# Nanobody mutations against a PIN family toxin

The target was a putative toxin-antitoxin system toxin component, PIN family, from Betaproteobacteria.

Target sequence: MTSLKRVIDTNILISAALSSQGAPAKLVQSALAQHRLVFSQATFDELRTRIYRPQFDRYISLEDRERLLRDFSACAIWVESGEPGQYCRDRDDDHFIEAALKAPAHCLVSGDKDLLEAPEVLGLRIVSVHQALDLLAND

Starting nanobody, numbered sequentially along the chain: EVQLVESGGGLVQPGRSLTLSCAASGSTFSGGAMGWYRQAPGKQRELVAAIIVKLIIYADSVKGRFTISRDNAKNSIYLQMNSLRPEDTALYYCARPDYGEPGKFYWGQGTQVTVSS

Predicted complex (target, then binder):
């Protein structure tokens, strides 16, 4: 069975941590348990920076944030960070696209409408959480 | 170096229960991610249940019948398997990530569970 590597954007990863019952959680749990989640240092650093923002203090304890980062990093596939090309307006999104191309990943999973509606970048499939789950079901 | 030792497998009749245990030694901390996987003859290894972060994950085929639990003091996880079916027959493996080498996992040798009349 071919491994279906995925880059998953930061908001989806945090959504999975906030609620264990939704589609983001199901997707992230499957990716972690089957060694299919991809990080670069740049995309991991964005997760680290964002999960410690004060807006999450009432939802995720400091201990759980530390555990999340530790387990995600250990269970993921890592690709080297570099200076990405310019793929989109938000430079942080360029790092996600670069990681997906370098892995190479089956898809980049995002909830960002601008990314989902953008033309394909260098053949990279950009999909929603539900589309990513559908791909797992058909595999 | 982490070592994983599974136990509790055996031959049981359909509808009966078994409890699997996995003890991890040599780990740098308790409470890390751990999980149970199984491989039936002629099939690929598949997830059964795992604890990652604080999330408990079950394969759809075992939800409601199997329960994973953890004893951090003993650095161990357990798999309570109720209402066993012939299709649960497999070699059951314990696994956990190598926190020093991302992407690498430690696996136990496996414990056989056979469900048969």

All structures and binding effects described here were computed, and none was measured experimentally.

## CDR1 and CDR3

Round 1 changed the binder's F to E at position 29 and A to Q at position 33, both in CDR1. F29 had rested against target R70, while binder A33 had grazed target D71. The variant was expected to be a weaker binder. It had no reliable placement on the target, so neither mutation could be singled out.

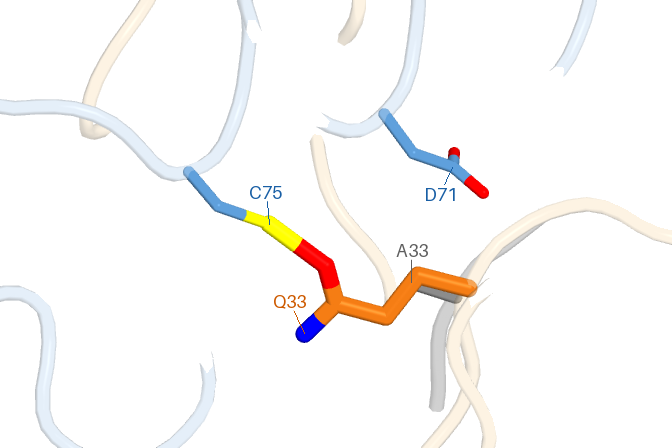
A to Q at position 33, with the old side chain gray, the new one orange, and target D71 and C75 blue. Each close-up shows one of several predicted models, with close polar atoms joined by dashes; the text goes by what most predictions agree on, which may be fewer bonds.

Round 2 made two CDR3 mutations, D to N at position 98 and G to N at position 103. D98 had brushed target A74, and G103 had shared a backbone hydrogen bond with it. The modelled interaction got weaker. No dependable complex emerged, perhaps because that close backbone approach suited glycine.

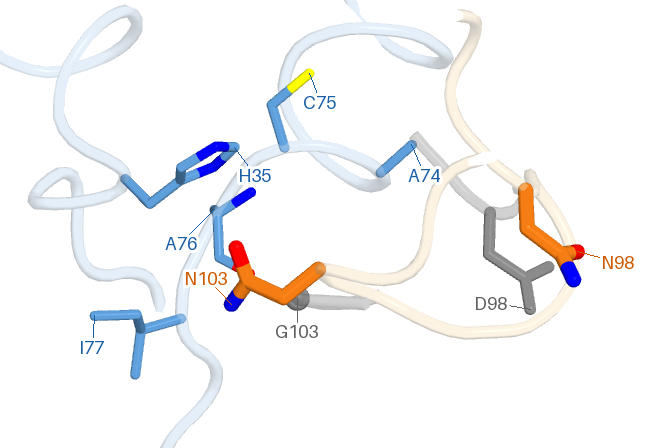
G to N at position 103 and D to N at position 98, with target H35, A74 and C75.

In round 3, A to S at position 33 accompanied F to V at position 105. Binder A33 had lain at the edge of target D71, and F105 against target H35 and C75. A weaker binder was predicted. Its geometry was uncertain, though valine may have been too short to replace the ring.

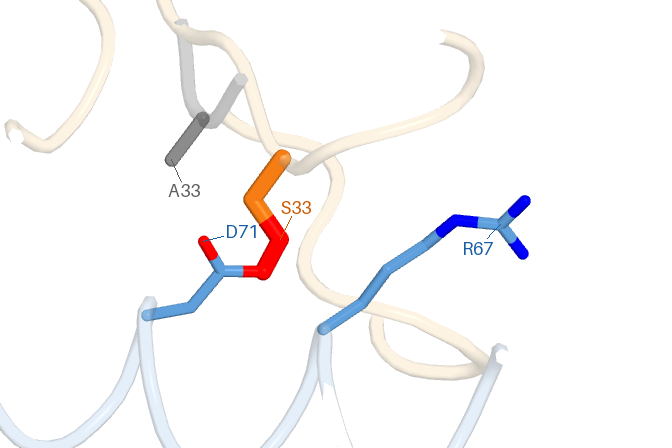
A to S at position 33, near target R67 and D71.

Round 4 combined F to Y at position 29 with P to F at position 102. F29 had contacted target R70, while P102 in CDR3 had only skimmed target S73, A74, A76 and W78. The modelled interaction got stronger, and this became the parent sequence. Y29 kept the R70 contact and F102 settled against S73, A74 and W78, although binder G103 lost its bond to A74. Fuller coverage of that patch plausibly helped, but either mutation could have contributed.

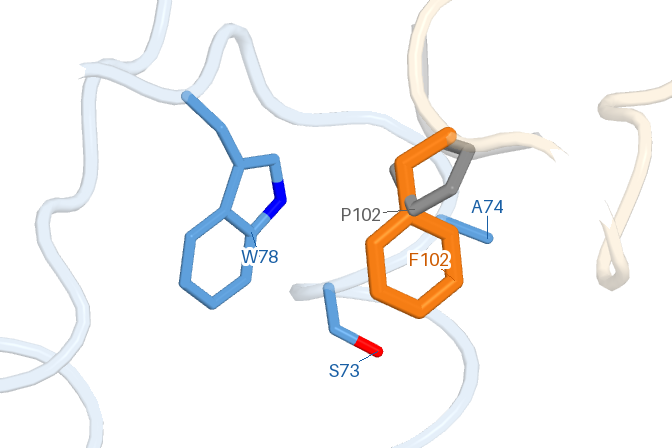
P to F at position 102, beside target S73, A74 and W78.

## CDR2 and the aromatic contacts

Round 5 changed Y to F at position 29, beside target R70, and V to E at position 53. In CDR2, V53 had nestled among target R67, L68, D71 and F72, with its backbone hydrogen-bonded to D71. The result was expected to be a much weaker binder. It could not be placed reliably, and repulsion between glutamate and D71 was one possible cause.

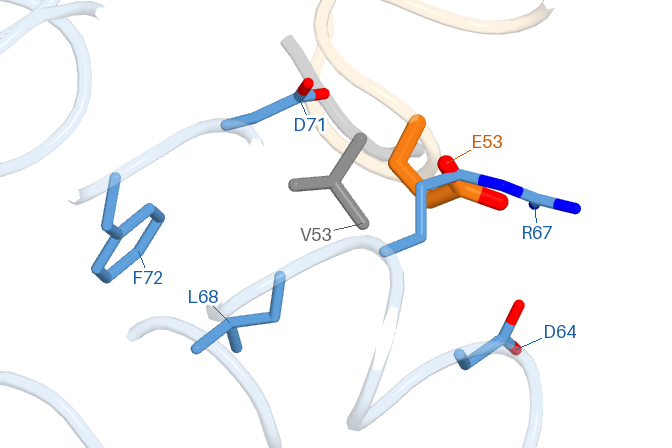
V to E at position 53, overlaid on the parent's pose, with target R67, L68, D71 and F72.

Round 6 tried K to P at position 104, a CDR3 site with no lasting target contact. The modelled interaction became much weaker, with no settled arrangement. Contacts did not explain this, but proline may have distorted the loop between binder F102 and F105.

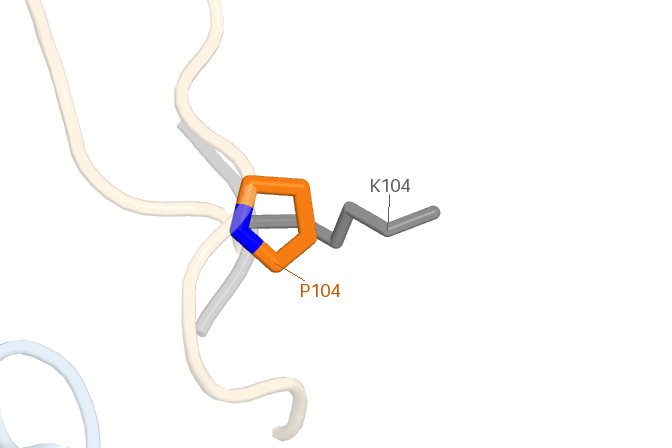
K to P at position 104, overlaid on the parent's pose, with no target residue close enough to draw.

Round 7 paired Y to S at position 29 with F to P at position 102. Y29 had leaned on target R70, and F102 on target S73, A74 and W78. Predicted binding was much weaker. No trustworthy pose was found, consistent with one or both rings supporting the interface.

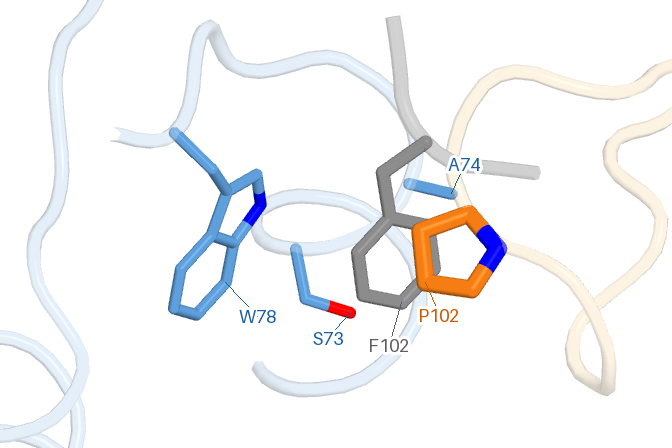
F to P at position 102, with target S73, A74 and W78.

Round 8 introduced K to H at position 54 and F to Y at position 102. K54 in CDR2 had formed a salt bridge with target D64, and F102 had covered target S73, A74 and W78. The modelled interaction stayed about the same, so the parent sequence was kept. H54 lacked the bridge and just reached target A17, while Y102 still met S73 and W78. The bridge was probably dispensable, unless tyrosine offset its loss.

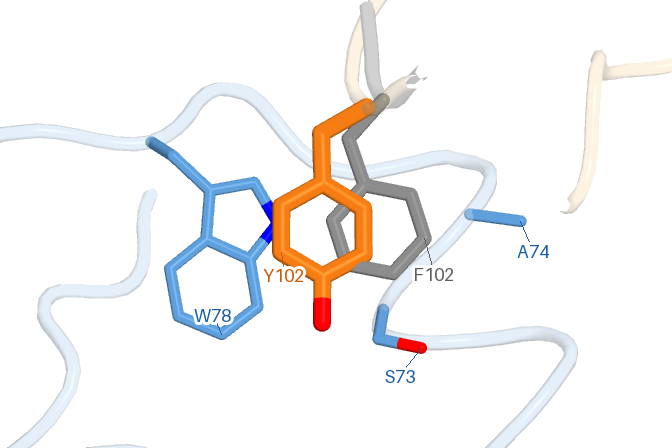
F to Y at position 102, with target S73, A74 and W78.

Round 9 changed only Y to K at position 29, where the ring had lain against target R70. This was expected to be a much weaker binder. Its placement was unresolved, but trading a ring for a positive charge beside arginine was a likely cause.

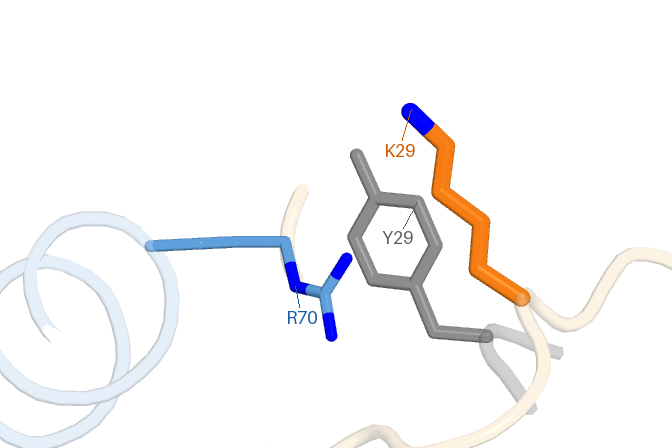
Y to K at position 29, beside target R70.

Round 10 joined V to N at position 53 with D to N at position 98. V53 had touched target R67, L68, D71 and F72, whereas D98 had no consistent partner. The modelled interaction got much stronger, making this the new parent sequence. N53 lay against L68 and kept the backbone bond to D71. Elsewhere, the backbone of binder G31 bonded to target R67, framework L47 reached target Q34, and G103 regained its bond to target A74, while K54 lost its packing against target D64. A neutral amide may have suited position 53, or removing the charge at position 98 may have helped CDR3, but the effects were not separated.

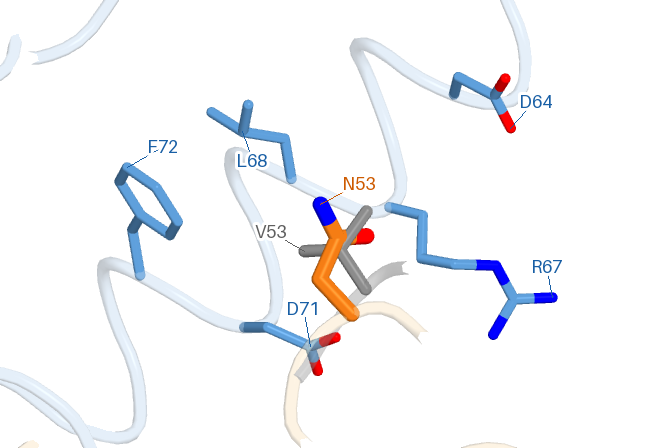
V to N at position 53, with target R67, L68, D71 and F72.

## Residues facing target Q29 to H35 and D71 to C75

Round 11 changed G to Y at position 103 and F to Y at position 105. The backbone of G103 had hydrogen-bonded to target H35 and A74, and F105 had rested on target H35 and C75. A much weaker binder was predicted. There was no reliable complex, possibly because a ring could not fit where glycine had been.

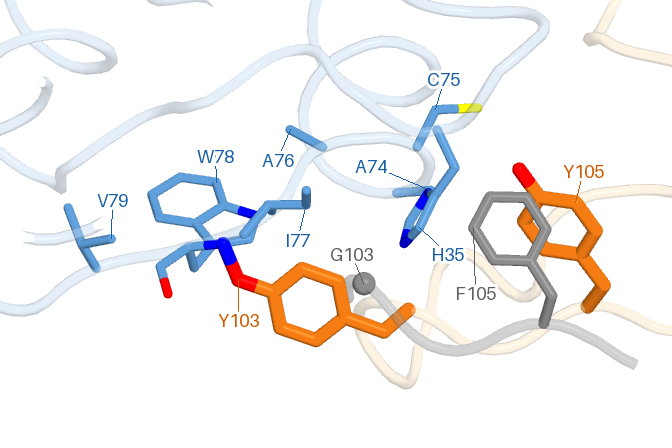
G to Y at position 103 and F to Y at position 105, with target H35, A74 and C75.

Round 12 tested I to L at position 52 in CDR2. I52 had fitted against target L32, A33 and C75, with a backbone hydrogen bond to target Q29. The modelled interaction got much weaker, and the pose became uncertain. Since both residues are hydrophobic and equal in size, the branching of the side chain probably mattered.

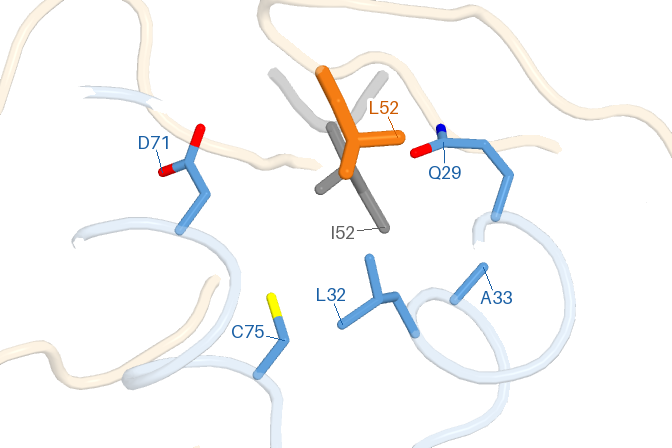
I to L at position 52, overlaid on the parent's pose, with target L32, A33 and C75.

Round 13 brought A to H at position 33 and K to G at position 104. Binder A33 had lightly touched target D71 and C75, and K104 had grazed target A74. The variant was expected to bind much more weakly and had no clear placement. Histidine may have crowded the interface, or glycine may have loosened CDR3.

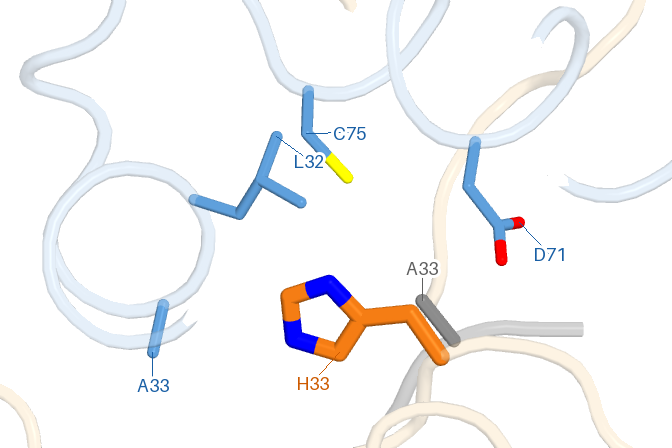
A to H at binder position 33, with target L32, A33, D71 and C75.

Round 14 changed G to N at position 32 and G to K at position 103. G32 in CDR1 had brushed target D71, while G103 had bonded to target H35 and A74. The modelled interaction was much weaker. New contacts could not be assigned, but either glycine may have been needed for its small size or backbone freedom.

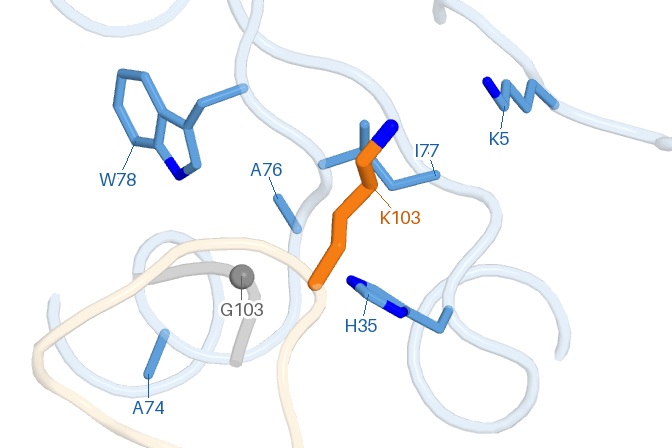
G to K at position 103, overlaid on the parent's pose, with target K5, H35 and A74.

Round 15 tried I to V at position 57, a CDR2 residue that had contacted target Q29 and S30. The variant was expected to be a stronger binder and became the parent sequence. V57 retained only Q29, binder I52 gained contact with target D71, and G31 lost its bond to target R67. The shorter side chain may have let CDR2 settle differently, though the contacts offered no clear explanation.

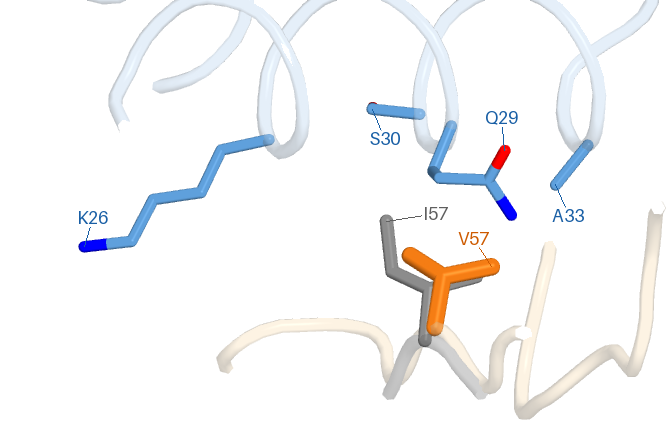
I to V at position 57, with target Q29 and S30.

## The whole interface

The best design came from round 15 and was expected to be a much stronger binder than the start. It carried F to Y at position 29, V to N at position 53, I to V at position 57, D to N at position 98 and P to F at position 102.

Final sequence: EVQLVESGGGLVQPGRSLTLSCAASGSTYSGGAMGWYRQAPGKQRELVAAIINKLIVYADSVKGRFTISRDNAKNSIYLQMNSLRPEDTALYYCARPNYGEFGKFYWGQGTQVTVSS

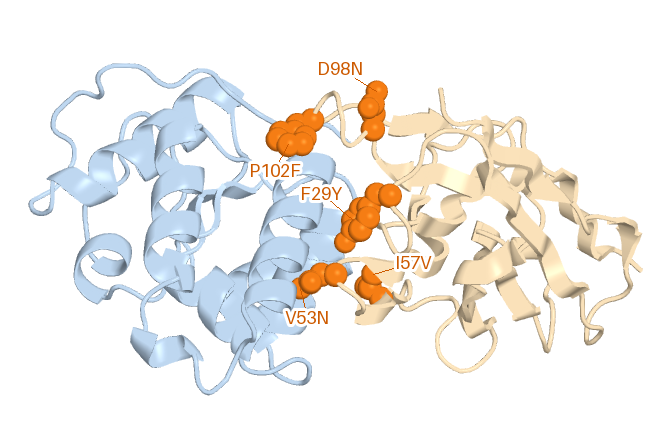
The final complex, with the target pale blue, the binder pale orange and the mutated side chains as orange spheres.

The predictions favored aromatic binder residues at position 29 against target R70, at 102 against target S73 and W78, and at 105 against target H35 and C75. In CDR2 they favored isoleucine at 52, neutral asparagine at 53 (alongside N98 in CDR3) and valine at 57. Several untested binder residues also carried the confidently modelled interface, including Y37 and L47 at target A33, L55 at target Q29, P97 at target A74 and C75, and Y99 at target R70, D71 and A74.

The predictions disfavored lysine at 29, leucine at 52 and proline at 104, each tested alone. Evidence from paired mutations also argued, less firmly, against glutamate at 53 and against enlarging binder G32, A33 or G103.